How can a small protein grip a surface that mixes oily side chains, charges of both signs and exposed backbone? That is the problem posed by this site on the bacterial ribonuclease VapC, where helices and loops lie side by side, and any polar group stripped of water needs a new partner.

The target sequence is: MILLDTCALVFDALAPERLSAEALRAIEEGEENGSLACCDISLWEIAMLVAKGRLDPGTDALSFLKLVLASRVIRPLPITPEIAEISANDALFAHHDPADRIIAATALHHGGPLVTCDQALQTVKGLKIIW

The starting design, an 83-residue minibinder, is: NDERDRRYLAEVLKRLSRESMFAVLSRLFDPIIAQLFFDGITASNDADKARESFLRKANANGYDGERLFRLFVRFLLRELEAQ

Folding the sequences together gives this model.
Amino acid sequence: MILLDTCALVFDALAPERLSAEALRAIEEGEENGSLACCDISLWEIAMLVAKGRLDPGTDALSFLKLVLASRVIRPLPITPEIAEISANDALFAHHDPADRIIAATALHHGGPLVTCDQALQTVKGLKIIW
Amino acid sequence: NDERDRRYLAEVLKRLSRESMFAVLSRLFDPIIAQLFFDGITASNDADKARESFLRKANANGYDGERLFRLFVRFLLRELEAQ
Repeated sequence: MILLDTCALVFDALAPERLSAEALRAIEEGEENGSLACCDISLWEIAMLVAKGRLDPGTDALSFLKLVLASRVIRPLPITPEIAEISANDALFAHHDPADRIIAATALHHGGPLVTCDQALQTVKGLKIIW
Repeated sequence: NDERDRRYLAEVLKRLSRESMFAVLSRLFDPIIAQLFFDGITASNDADKARESFLRKANANGYDGERLFRLFVRFLLRELEAQ
């Protein structure tokens, strides 16, 4: 499984030239193997960015989100009790915002690498980062 | 890039039936929007002309056709492969 964070989803959909070569290769390999996923909270983050005018996808947020998931066959993963517990661990995440905690916890729980441009997540123990 | 996306569109236009294409569009978009994009992409069997028709219709209706085109073509290709 290869997990995409919110920025990776947006770059892949709207600005693939902003993906690193390693991130693009991982996304393409994961699509070929049917192993692409994201966390449910990234869907909410994208919707909030559109509503606040921080992201202009060229359509409404609902249509954009449906098209993002369908175009790469990305499986949105739920926040489970186990993931929620991991995300609350201050030994892992003392200074990370709630969305970063939940996304990184989802990657840790499923044992897959996280595709992210966020350098702050490099300090999370056990988290494999692709960028 | 543009060349890759045009090849994908050409494959979709040859292999995905018009009924199937409209059906998959209707799953994502309301009927008026689905019809708009369907008419745009099926206006020609030539991928370059179909792309231009899609951009014109999308832009005329308040969408950013260039931002949507790549994502739209990838979606249709995945639906073709799911058949």

All structures and binding outcomes here are computed predictions, not measurements. Each step makes one replacement in the best design so far.

How would you classify the predicted effect of R67->K on affinity: enhancing, neutral or detrimental? In the binder's fifth helix, R67 hydrogen-bonds to the backbone of target loop residue D56.

Result: Enhancing, and K67 is carried forward. Lysine keeps the hydrogen bond and adds a salt bridge with D56, probably because its shorter side chain places the charge better.

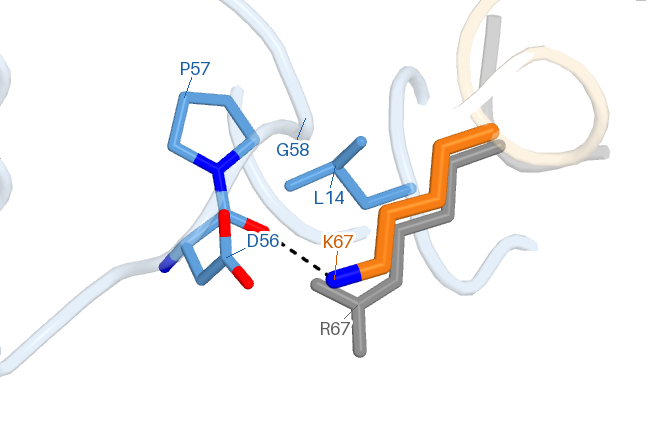
R67->K near target L14, D56, P57 and G58, with the old side chain gray, the new one orange and target residues blue. Throughout, dashed lines are the polar contacts of just the one model drawn; some don't hold up in repeat predictions, and the text doesn't count them.

True or false: the R74->A variant is predicted to bind less tightly than the best design so far? In helix 5, R74 forms a salt bridge with target D12 and lies against target S71 and the like-charged R72.

Result: True. Alanine only grazes S71, and the bridge from binder R4 to target E28 also disappears. The lost contacts seem to outweigh any relief from repulsion.

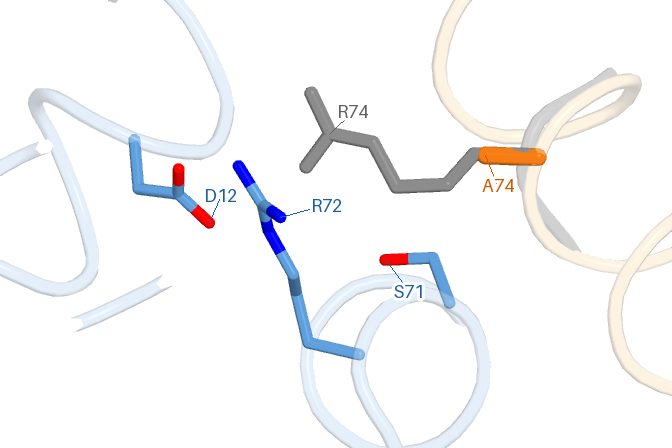
R74->A beside target D12, S71 and R72.

Is the K67->T variant modelled as a stronger or weaker binder? K67 holds both the backbone and the side chain of target D56.

Result: Far weaker. The binder can no longer be placed reliably on the target. Threonine is uncharged and probably too short to reach D56.

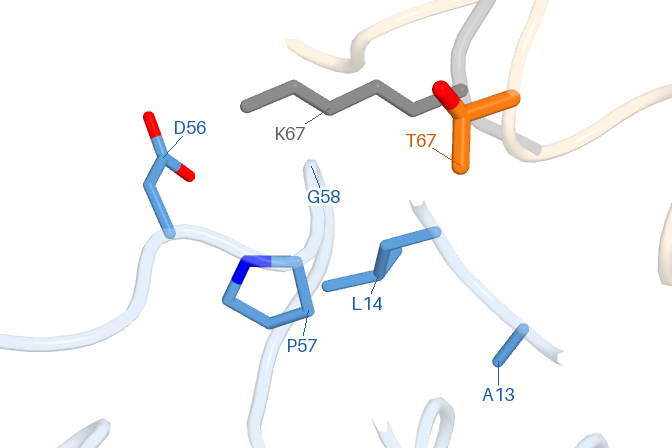
K67->T beside target A13, L14, D56, P57 and G58.

Is R70->F expected to increase affinity? R70, in helix 5, rests against target P16.

Result: No, a decrease is expected. Phenylalanine also meets P16, so the contacts do not explain the loss.

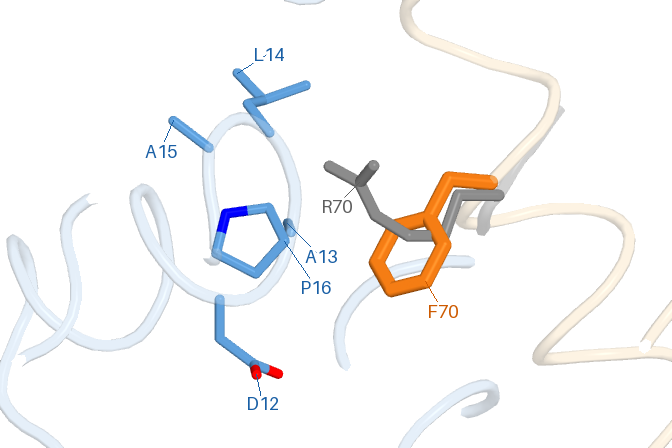
R70->F beside target residues D12 through P16.

Is the computed effect of R70->L, a different replacement for the arginine against target P16, enhancing, neutral or detrimental?

Result: Detrimental. Leucine keeps the P16 contact, but binder R4 loses its bridge to target E28. With both hydrophobic replacements faring worse, this position may prefer a long polar side chain.

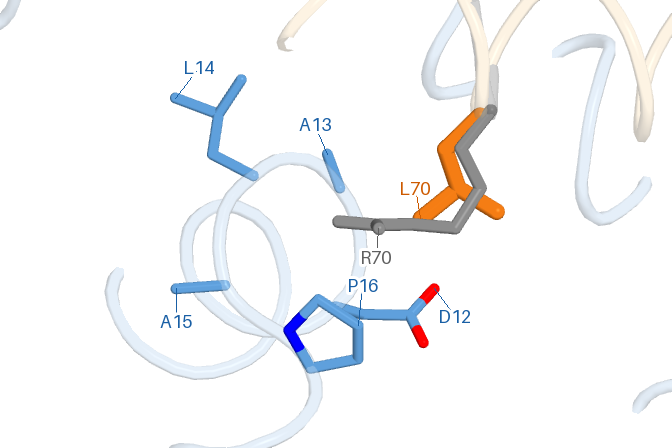
R70->L beside target residues D12 through P16.

True or false: F29->S lowers predicted affinity? From a binder loop, F29 leans on S63 and L67 of a target helix.

Result: True, and by a wide margin. No dependable bound arrangement emerges, perhaps because serine is too small and polar to cover that patch.

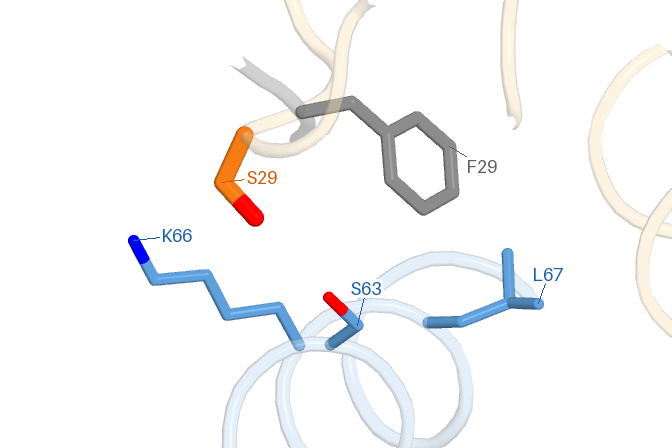
F29->S beside target S63, K66 and L67.

Does F29->Q give a stronger or weaker predicted binder? Here a longer polar side chain replaces the ring against target S63 and L67.

Result: Far weaker, again with the binder's placement uncertain. Length apparently cannot substitute for a broad hydrophobic ring.

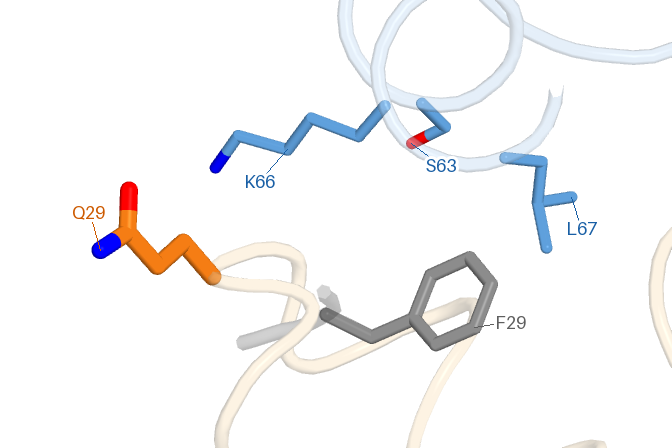
F29->Q, laid onto the earlier design's pose, beside target S63, K66 and L67.

Should K67->H be expected to raise affinity? It removes the lysine paired with target D56.

Result: No, a large decrease is expected, and the complex has no trustworthy geometry. Histidine is shorter and mostly neutral, so it probably cannot sustain the salt bridge.

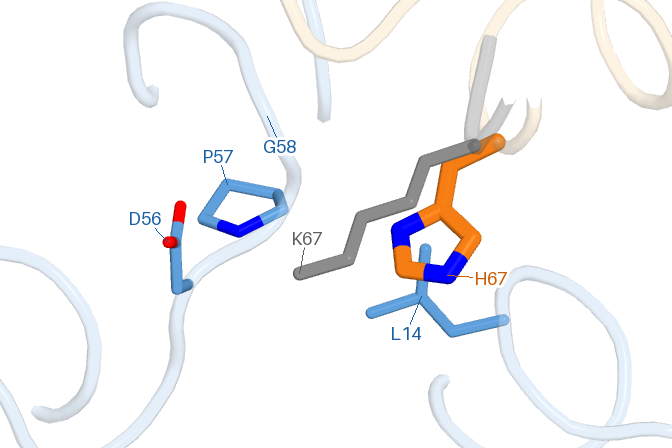
K67->H beside target L14, D56, P57 and G58.

Would you class R78->P as enhancing, neutral or detrimental to predicted binding? Late in helix 5, R78 touches target V73 and forms a salt bridge with target E31.

Result: Strongly detrimental, leaving the docking unresolved. Proline removes the charge and tends to break helices, and either effect could be responsible.

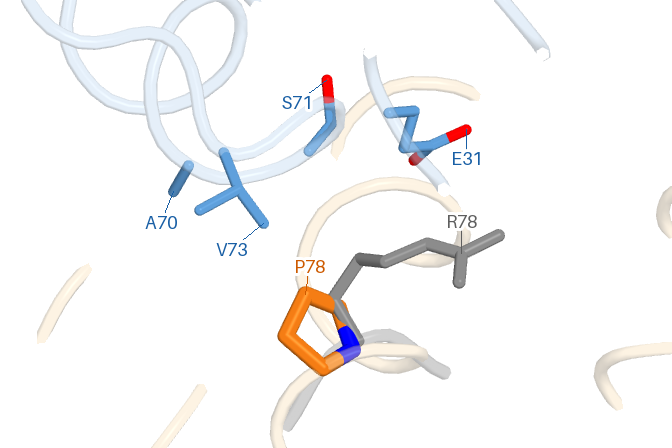
R78->P, laid onto the earlier design's pose, beside target E31, A70, S71 and V73.

True or false: the F75->A variant is modelled to bind less tightly? F75, in helix 5, lies across target L67, A70 and S71.

Result: False; predicted binding is tighter, and A75 is kept. Alanine touches just A70. Binder L71 now reaches target S71, and binder R70 hydrogen-bonds to the backbone of target D12, though it also nears the positive target R72. Binder R74 loses its bridge to D12. Removing bulk may let the helix settle more favorably.

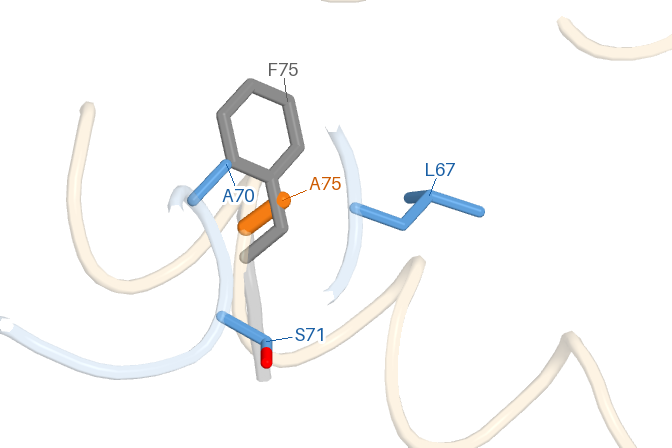
F75->A beside target L67, A70 and S71.

Is the L28->D variant predicted to be stronger or weaker than the best design so far? L28, in helix 2, sits against target K66.

Result: Far weaker. Aspartate hardly reaches K66 despite their opposite charges. Binder F29 loses target S63, while binder F72 gains contact with target L67. The site probably favors nonpolar packing along the lysine's carbon chain.

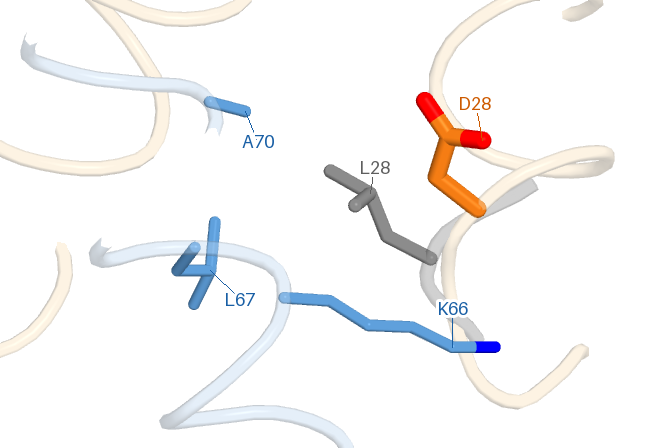
L28->D beside target K66, L67 and A70.

Is F72->V expected to increase affinity? F72, in helix 5, only brushes target L67.

Result: Yes, an increase is expected, and V72 is carried forward. Valine also only brushes L67. The backbone of binder L28 gains a hydrogen bond to target S63, while binder R70 and L71 lose their packing against target P16 and S71, respectively. The benefit seems indirect, perhaps a shift in how the helices sit.

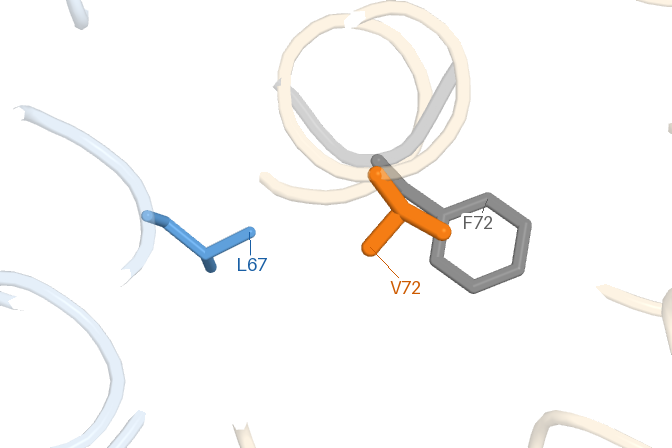
F72->V beside target L67.

Is L28->N enhancing, neutral or detrimental to modelled affinity? L28 now contacts target K66 and L67, with its backbone bonded to target S63.

Result: Detrimental. Asparagine keeps these contacts and adds a hydrogen bond to the L67 backbone, while binder R70 and V72 settle against target P16 and L67. Stripping water from the amide may cost more than the new bond repays.

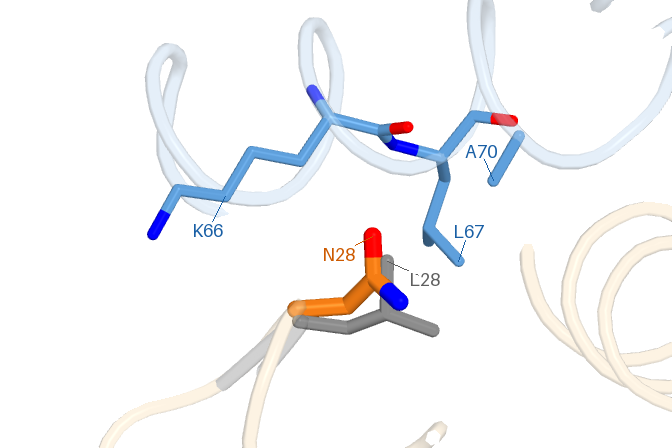
L28->N beside target K66, L67 and A70.

True or false: I33->A weakens predicted binding? I33, in helix 3, makes no consistent contact with the target.

Result: False; the variant is predicted to bind more tightly, and A33 is kept. Alanine makes no lasting contact either, and binder D30 moves near the like-charged target D60. These contacts do not explain the gain.

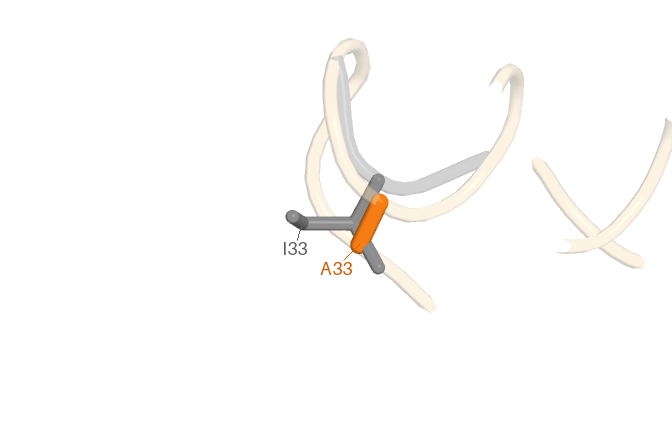
I33->A, with no target residue close enough to be drawn.

Does L71->Q make the computed binding stronger or weaker? From helix 5, L71 nestles among target A13, F64 and L67.

Result: Far weaker. Glutamine retains A13 and L67 but loses F64, and binder D30 moves away from target D60. A polar amide probably suits this hydrophobic patch poorly.

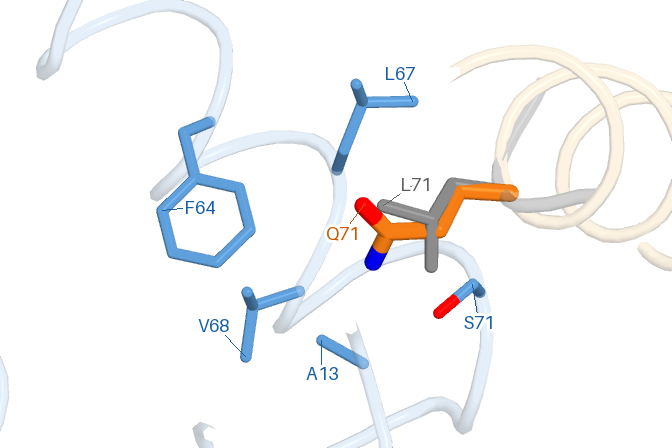
L71->Q beside target A13, F64, L67, V68 and S71.

Is higher affinity expected from K67->Y? Besides its two bonds to target D56, K67 now lies along target L14 and P57.

Result: No, a large decrease is expected. Tyrosine retains only L14, and binder R70 moves away from target R72. An uncharged ring apparently cannot replace the bonds to D56.

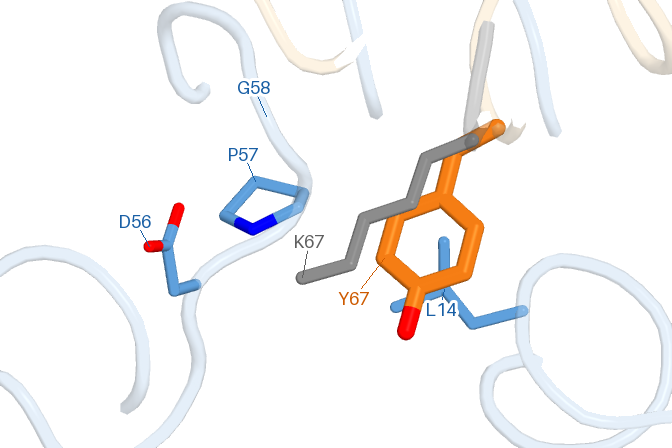
K67->Y beside target L14, D56, P57 and G58.

How does K67->N affect predicted affinity: is it enhancing, neutral or detrimental? It replaces the same lysine against target L14, D56 and P57.

Result: Detrimental. Asparagine likewise keeps only L14, and binder R70 again leaves target R72. Losing D56 is the likely cause, although the contacts do not explain why the drop is milder than with tyrosine.

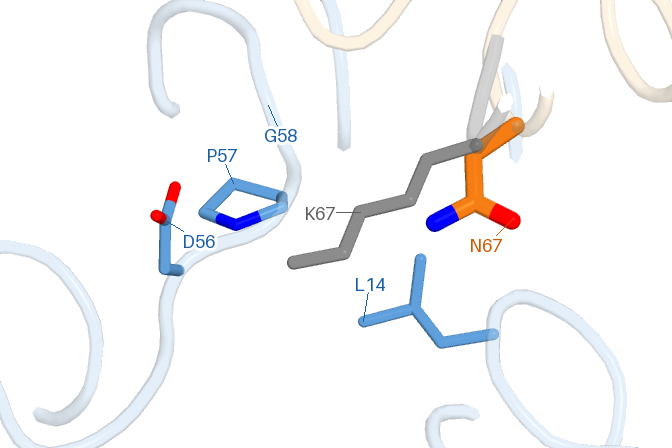
K67->N beside target L14, D56, P57 and G58.

True or false: the L71->V variant is predicted to bind less tightly? It shortens the leucine that meets target A13, F64 and L67.

Result: True. Valine touches target A13, L67 and S71 but misses F64, and binder R70 loses a hydrogen bond to the A13 backbone. The loss is smaller than with glutamine, suggesting that both reach and hydrophobicity matter.

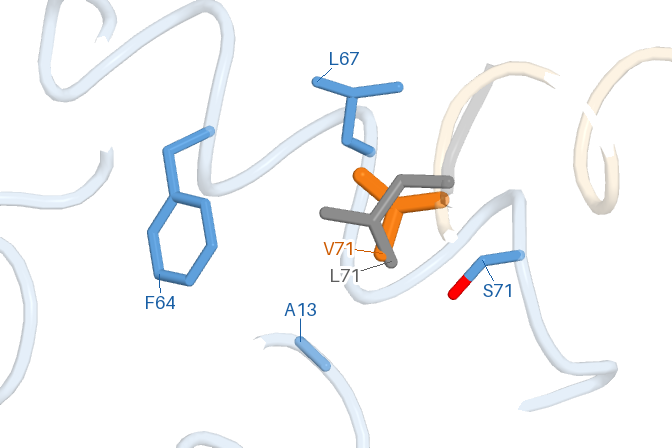
L71->V beside target A13, F64, L67 and S71.

Which design is best overall? It combines R67->K, F75->A, F72->V and I33->A, and is predicted to bind far better than the start, with a confidently modelled interface.

Its sequence is: NDERDRRYLAEVLKRLSRESMFAVLSRLFDPIAAQLFFDGITASNDADKARESFLRKANANGYDGEKLFRLVVRALLRELEAQ

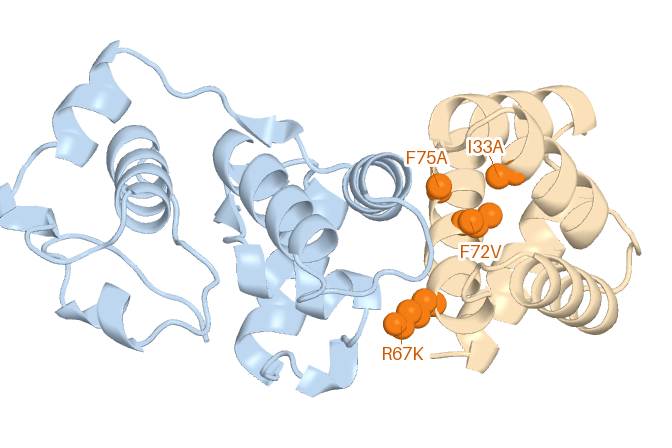
The whole final complex, with the target pale blue, the binder pale orange and the side chains that differ from the start as orange spheres.

What does this target want from a binder? The predictions favor a hydrophobic center with polar contacts around it. At the center, binder L71 needs the reach to meet target F64 as well as A13 and L67, while nonpolar binder L28 and F29 cover target S63, K66 and L67. Around them, lysine is favored at binder position 67 for target D56. Arginine is favored at 70 for the backbone of target D12 and A13, at 74 against target S71, and at 78 for target E31.

The predictions also favor smaller side chains at binder positions 33, 72 and 75, probably for indirect reasons. They argue against polar replacements at 28, 29 and 71, against proline at 78, and against giving up the long, positive side chains at 67, 70 and 74.